# A minibinder against 2-amino-4-hydroxy-6-hydroxymethyldihydropteridine pyrophosphokinase

The target, from Prevotellaceae, possibly one domain of the enzyme: MFDKTKLVVAFGSNFEPKINIAKAKQRLSSAFETIKFSSEIWTDPINIKSEKFINCIAIAETSSDLNSVLHNLKEIEDECGNTIQKRKSGKVTMDVDILKYGDVIMHEDDWKRQYIIQLLKELNINIK

The starting binder: SREALRRLLAKMERLYDSNTSAAERLIAAGGEGQRRPRRMIEVQQKVAAYLAEKIREAREELAR

Nothing here has been measured; every structure and every effect on binding is a computed prediction.

## The faces of the two helices

When A22V+K46Y is introduced into the starting binder, our first incumbent, predicted binding is greatly weakened. Binder A22, in helix 1, only grazes the target's N67, while K46, in helix 2, lies against the target's V104 and M106. The mutant cannot be placed reliably on the target. Either bulkier side chain could be responsible, and neither is kept.

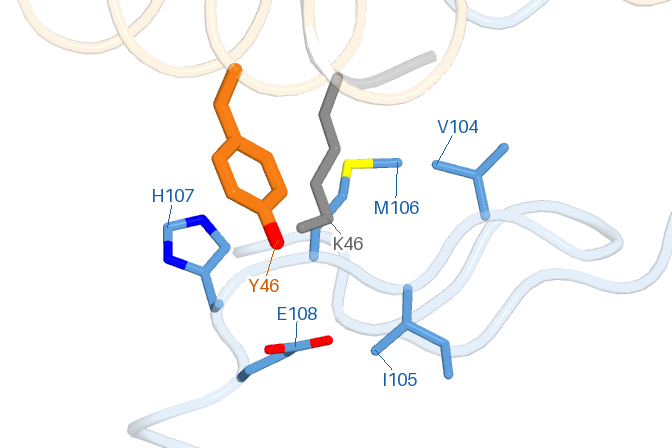
K46Y beside target V104, M106 and E108, with the old side chain gray, the new one orange and target residues blue. Each close-up shows one of several predicted models, with close polar atoms joined by dashes; the text counts only contacts that most of the models share.

The M40E variant is predicted to outperform the incumbent in binding. In helix 2, methionine and glutamate both rest against the target's L70, so the local contact does not explain the gain. The differences lie elsewhere: binder M12 and L15 now meet the target's F2, and binder R36 hydrogen-bonds to the backbone of the target's L70, although binder K46 leaves the target's V104. The binder may simply seat better overall. This design becomes the incumbent.

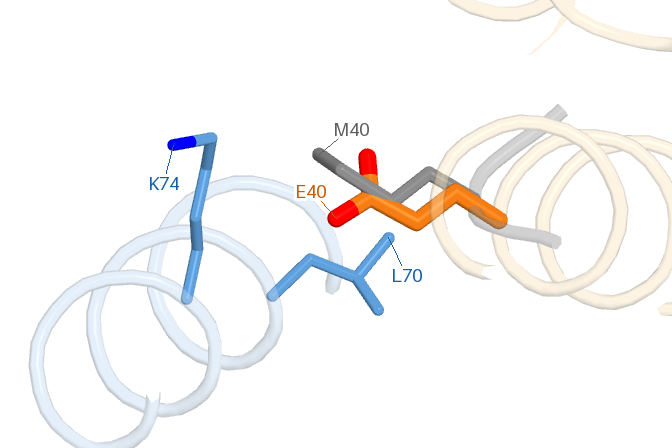
M40E with target L70 and K74.

For this binder, A22S+R39K helps predicted binding. The new serine hydroxyl hydrogen-bonds to the target's N67, which alanine's methyl cannot do. In helix 2, the incumbent's R39 lies along the target's D97 while pairing with D110; lysine pairs with D97 itself. Binder R35 trades its contacts, giving up a salt bridge to the target's D97 and gaining one to E77. Either mutation could account for the improvement, and both are carried forward.

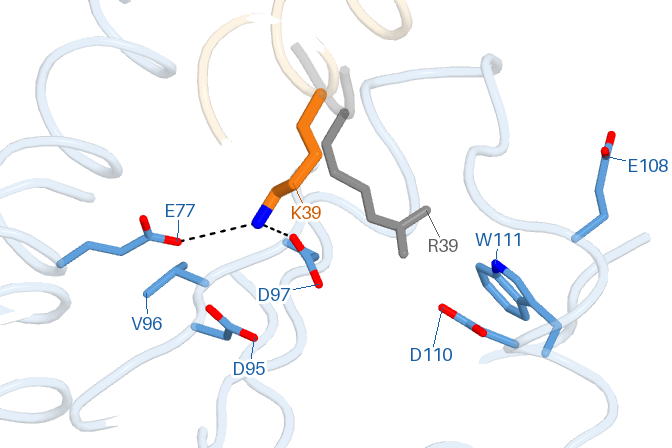
R39K among target E77, D95, D97 and D110.

The predicted effect of S21A is that binding gets much weaker. Neither side chain at this helix 1 position has a lasting contact with the target. Farther away, binder R35 loses the target's E77 and binder V47 loses Y101, while binder K39 gains a salt bridge to the target's D95. The serine may help set the binder's own shape, but the contacts offer no direct explanation. S21 stays.

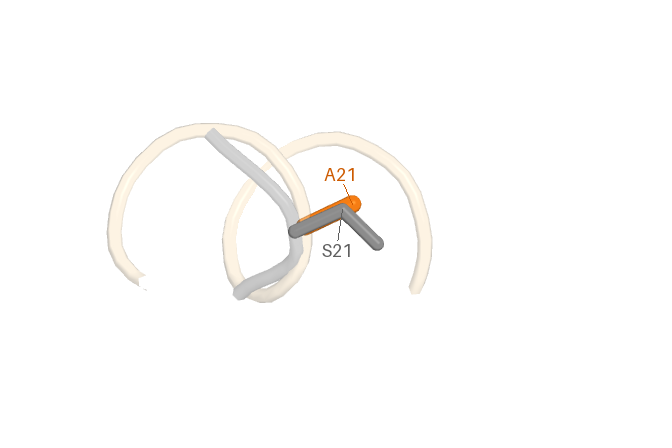
S21A, with no target residue near enough to be drawn.

## Charged and aromatic contacts

Once K11E+K39R+Y50G is made, the modelled interaction is severely undermined. In the incumbent, binder K11 leans on the target's F2, binder K39 pairs with the target's D97, and binder Y50 covers the target's D103 and V104 while hydrogen-bonding to D103. No dependable complex emerges for the mutant. Glycine removes the whole ring and tends to destabilize a helix, making it a suspect, but so is the charge reversal at 11. The incumbent stands.

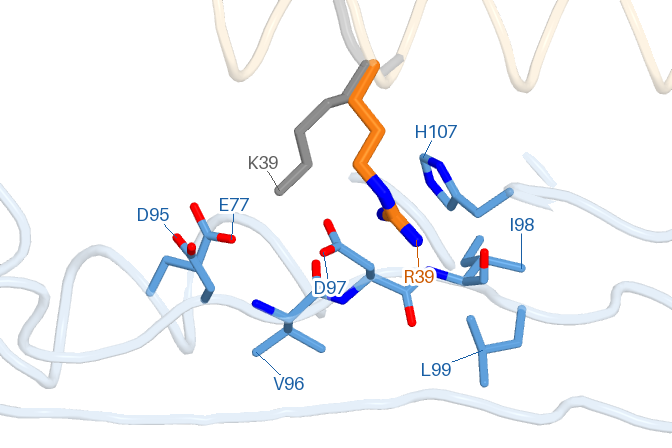
K39R near target D95, D97 and H107, with the variant laid onto the earlier design's pose.

Now, when it comes to R35Y+R36E+K46M, predicted binding gets much worse. Binder R35 forms salt bridges with the target's E77 and D95. Binder R36 also pairs with E77, runs along the target's L73 and K74, and hydrogen-bonds to the backbone of L70 and V96. Binder K46, now against the target's V104 and M106, hydrogen-bonds to the backbone of I105. The mutant has no trustworthy placement and is dropped. Removing positive charge and bringing a carboxylate toward an acidic patch is a plausible cause, though the mutations cannot be separated.

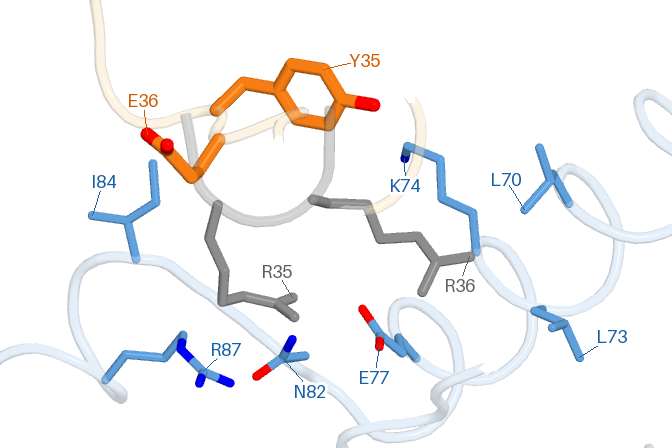
R36E and R35Y near target K74, E77 and R87, with the variant laid onto the earlier design's pose.

## Helix 1 and position 46

When L8I is introduced into the incumbent, predicted binding is sharply weakened. Binder L8 sits against the target's F2, and with isoleucine the binder no longer docks convincingly. The two residues are equally large and similarly hydrophobic, but isoleucine branches next to the backbone. I would infer that shape matters here, either against the phenyl ring or within the binder's own fold. Leucine stays.

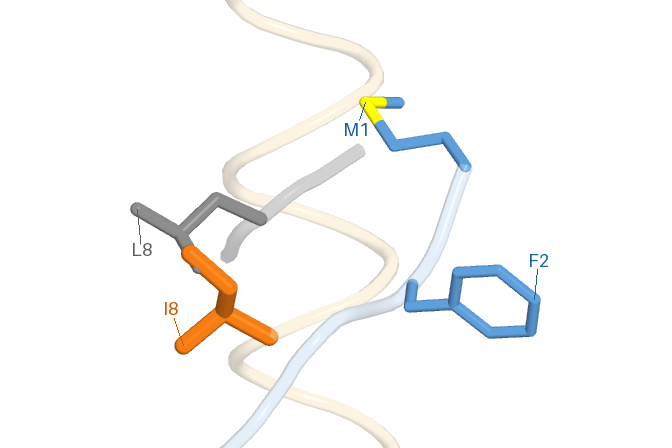
L8I beside target M1 and F2.

The S18T+R35P+K46R variant falls far short of the incumbent in predicted binding. The mutations affect binder S18's hydrogen bond to the target's N67, binder R35's salt bridges, and binder K46's contacts with the target's V104 to M106. The resulting complex is too uncertain to read. Proline both removes a charge and constrains the start of helix 2, but it cannot be blamed alone. None is retained.

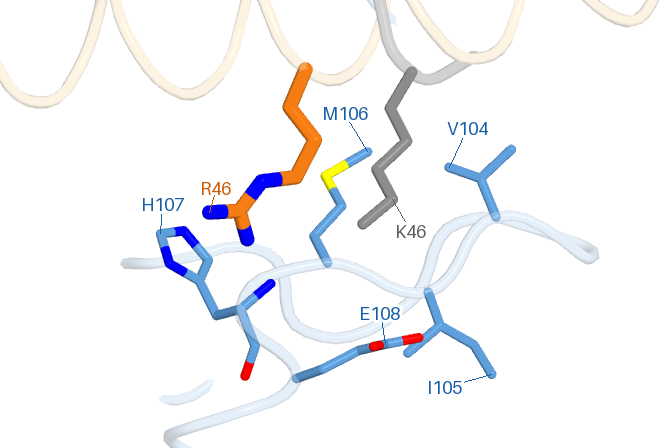
K46R alongside target V104 through E108.

For this binder, K46L strongly hinders predicted binding. Leucine might seem a natural partner for the target's V104 and M106, yet the mutant finds no reliable binding mode. Lysine offers a slender aliphatic stem to those residues and an amino group to the backbone of the target's I105. Since this mutation stands alone, it suggests that hydrophobicity cannot replace that combination of reach and polar tip. K46 remains.

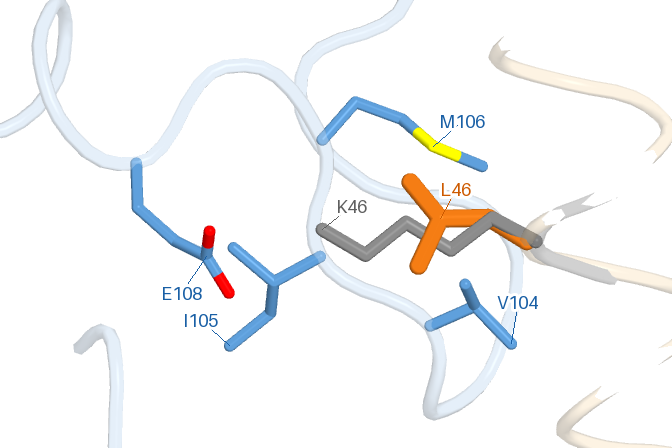
K46L near target V104, I105, M106 and E108, with the variant laid onto the earlier design's pose.

The expected effect of M12V+N19L+L51I is that binding gets far weaker. Binder M12 and L51, from opposite helices, both touch the target's F2, while binder N19 just brushes the target's L66. The mutant's position is unresolved, so there is no evidence that leucine makes more of L66. Valine's shorter reach toward F2 is one possible cause among several. The incumbent is unchanged.

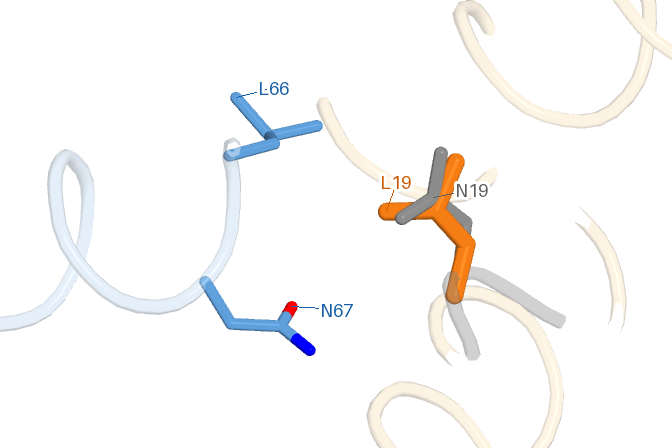
N19L near target L66 and N67.

Once K11E+S18D+E42N is made, the predicted interaction is badly undermined. Binder K11 contacts the target's F2 and binder S18 hydrogen-bonds to the target's N67, whereas E42, in helix 2, only skims the target's H107. Again no credible complex forms. The added negative charge on helix 1 may be unwelcome near target acids such as D3 and D65. K11E has now appeared in two losing designs, though never alone, and this one is set aside.

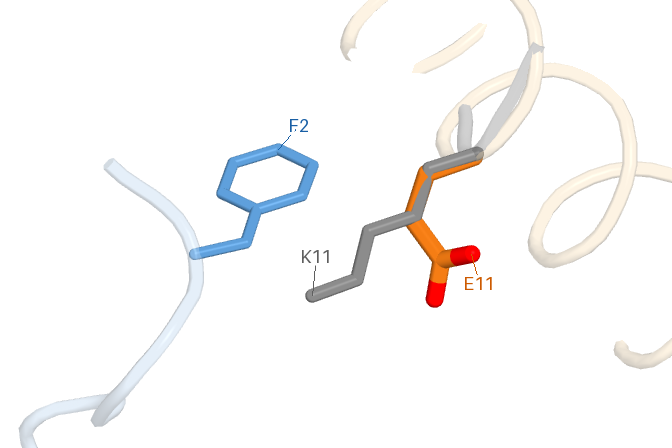
K11E beside target F2, with the variant laid onto the earlier design's pose.

## The loop and helix 2

Now, when it comes to K39L+E42I, modelled binding gets much worse. Leucine cannot reproduce binder K39's salt bridge with the target's D97, and isoleucine puts a nonpolar group where binder E42 approaches the target's H107. With no firm placement to inspect, I can only suspect that this polar stretch of the target is poorly served by hydrophobic partners. Both mutations are discarded.

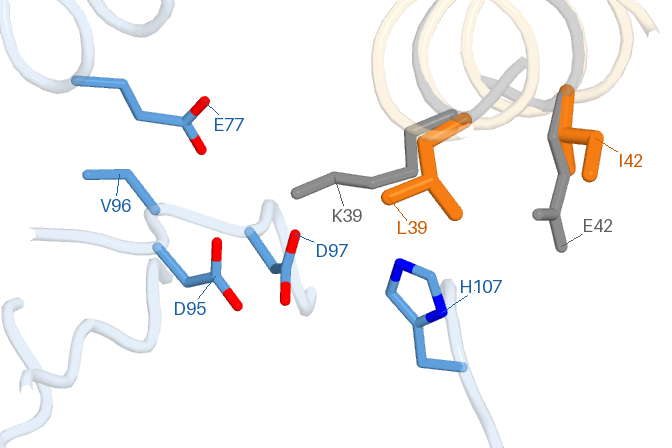
K39L and E42I near target D95, D97 and H107, with the variant laid onto the earlier design's pose.

When Q34E+K39R+V43A is introduced into the incumbent, predicted binding is improved. In the binder's loop, E34 settles against the target's I84, where glutamine had no persistent contact. Binder R39 keeps the salt bridge to the target's D97, adds D110 and lies against H107, despite approaching the like-charged R113. Binder A43 retains the target's M106 but gives up valine's contact with L66.

Around them, binder R35 moves from the target's E77 to D97, and binder E42 hydrogen-bonds to the backbone of the target's H107. The smaller alanine may let helix 2 resettle, but no mutation can claim the credit alone. K39R was also part of an earlier losing design, so its company evidently matters. All three pass into the new incumbent.

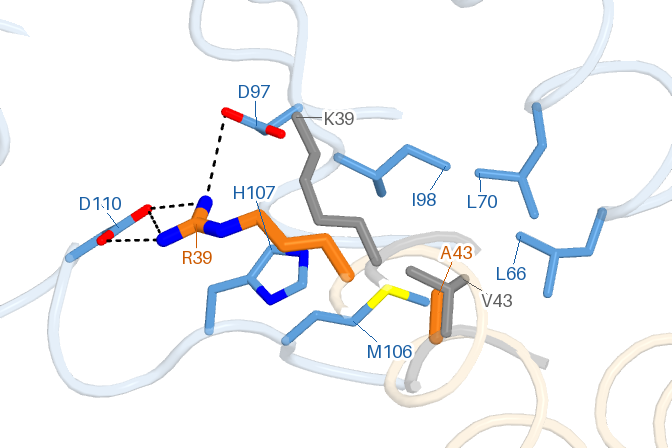
K39R and V43A with target L66, D97, M106, H107 and D110.

The E34D+Q44Y+K46R variant underperforms the incumbent in predicted binding by a wide margin. The shorter binder D34 scarcely reaches the target's I84. Binder Y44 keeps glutamine's hydrogen bond to the target's N67 and its contact with L70, and spreads onto L66. Binder R46 keeps the salt bridge that K46 now makes with the target's E108 and adds a hydrogen bond to the I105 backbone.

But the binder shifts: its S18 and S22 both lose the target's N67, and its R39 loses the target's D110. The larger side chains may gain local contacts at the expense of the overall fit. The incumbent stays.

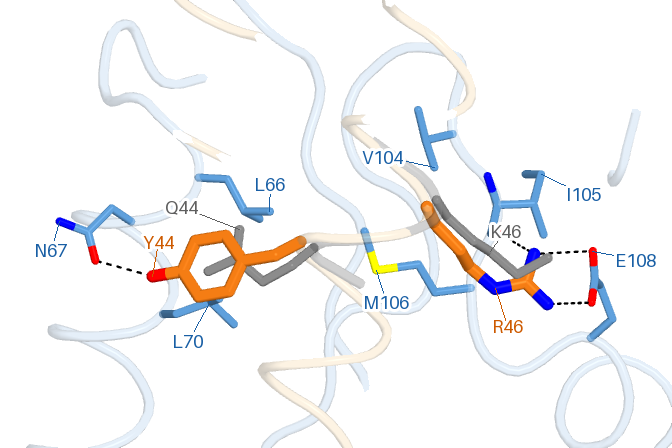
Q44Y and K46R with target L66, N67, L70, I105 and E108.

## Around the target's F2, D95 and N67

For this binder, L51I is predicted to be roughly binding-neutral. Either side chain, late in helix 2, contacts the target's F2, and binder K11 gains a hydrogen bond to the F2 backbone without a clear benefit. The swap that is costly at position 8 is tolerated here. That points toward M12V or N19L in the earlier triple mutant, although the background has since changed. The incumbent keeps leucine.

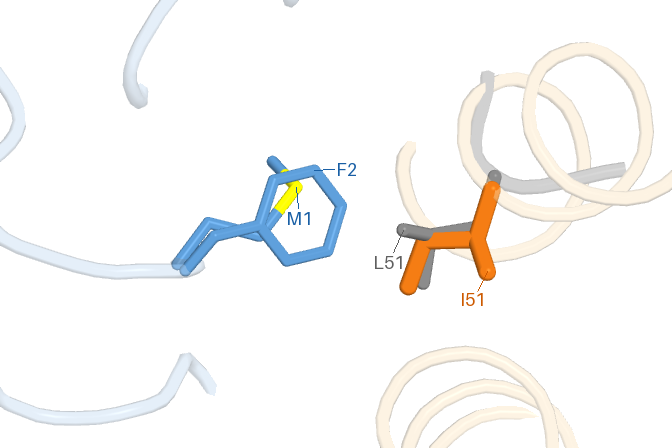
L51I beside target M1 and F2.

The predicted effect of R35K is that binding gets much weaker. Binder R35 lies against the target's D95 and pairs with both D95 and D97. Lysine keeps the D95 salt bridge and still sits near the target's positive R87, but loses D97 and the close fit against D95. Binder E42 also loses contacts with the target's H107. Charge alone seems insufficient: arginine's broad guanidinium probably spans acids that a compact amino group cannot. R35 stays.

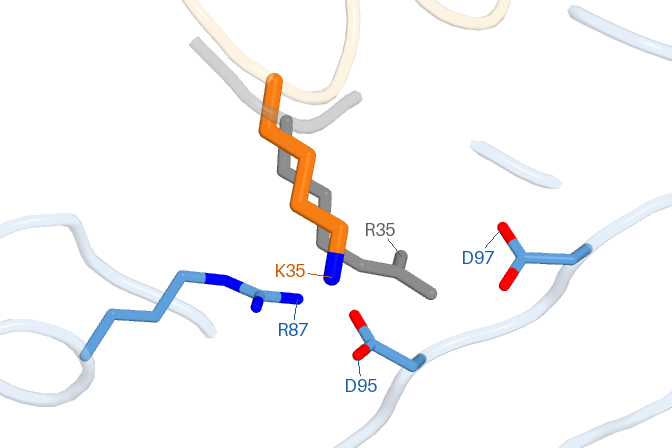
R35K with target R87, D95 and D97.

Once S18N is made, the modelled interaction is preserved much as in the incumbent. Binder S18 hydrogen-bonds to the target's N67, whereas asparagine only just reaches it. That bond appears dispensable, perhaps because binder S22 and Q44 also engage N67. Its loss alone is therefore an unlikely explanation for the designs carrying S18T or S18D. Serine is retained.

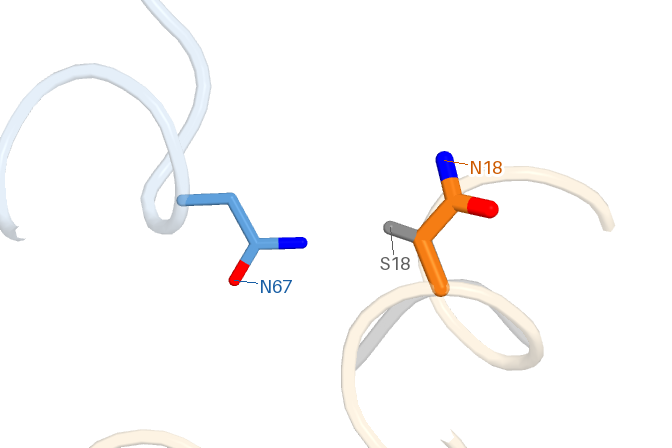
S18N beside target N67.

## What the target wants

The best design carries A22S+Q34E+M40E+V43A, with position 39 back at its original arginine. Its interface is modelled with confidence, and its predicted binding is far better than that of the start.

Its sequence: SREALRRLLAKMERLYDSNTSSAERLIAAGGEGERRPRREIEAQQKVAAYLAEKIREAREELAR

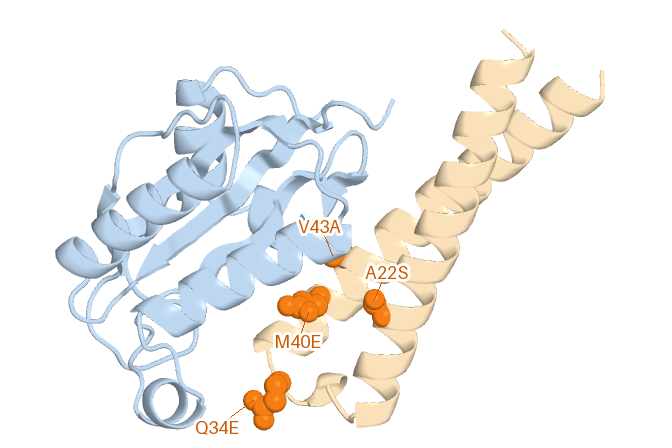
The final complex, with the target pale blue, the binder pale orange and side chains that differ from the start as orange spheres.

The predictions favor positive side chains facing the target's E77, D95, D97 and D110. Binder position 35 wants arginine specifically. R36 serves the target's E77 and nearby backbone, though it is never changed alone, and position 39 appears in improved designs as either lysine or arginine. Binder K46, which ends up paired with the target's E108, is best left alone: every design replacing it fares much worse, although only leucine is tested by itself.

They also favor a nonpolar cradle for the target's F2, built from binder L8, M12, L15, L51 and the stem of K11. Position 8 prefers leucine, while 51 accepts isoleucine too. Binder A43, V47 and Y50 cover the target's L66, D103, V104 and M106. Polar binder residues at 18, 22 and 44 suit the target's N67, with some latitude at 18, and glutamate at 40 does better than methionine beside the target's L70.

The predictions argue against stripping charge from the binder's basic positions, against added bulk that may displace the binder, and against assuming that a residue without target contacts, such as binder S21, is free to change.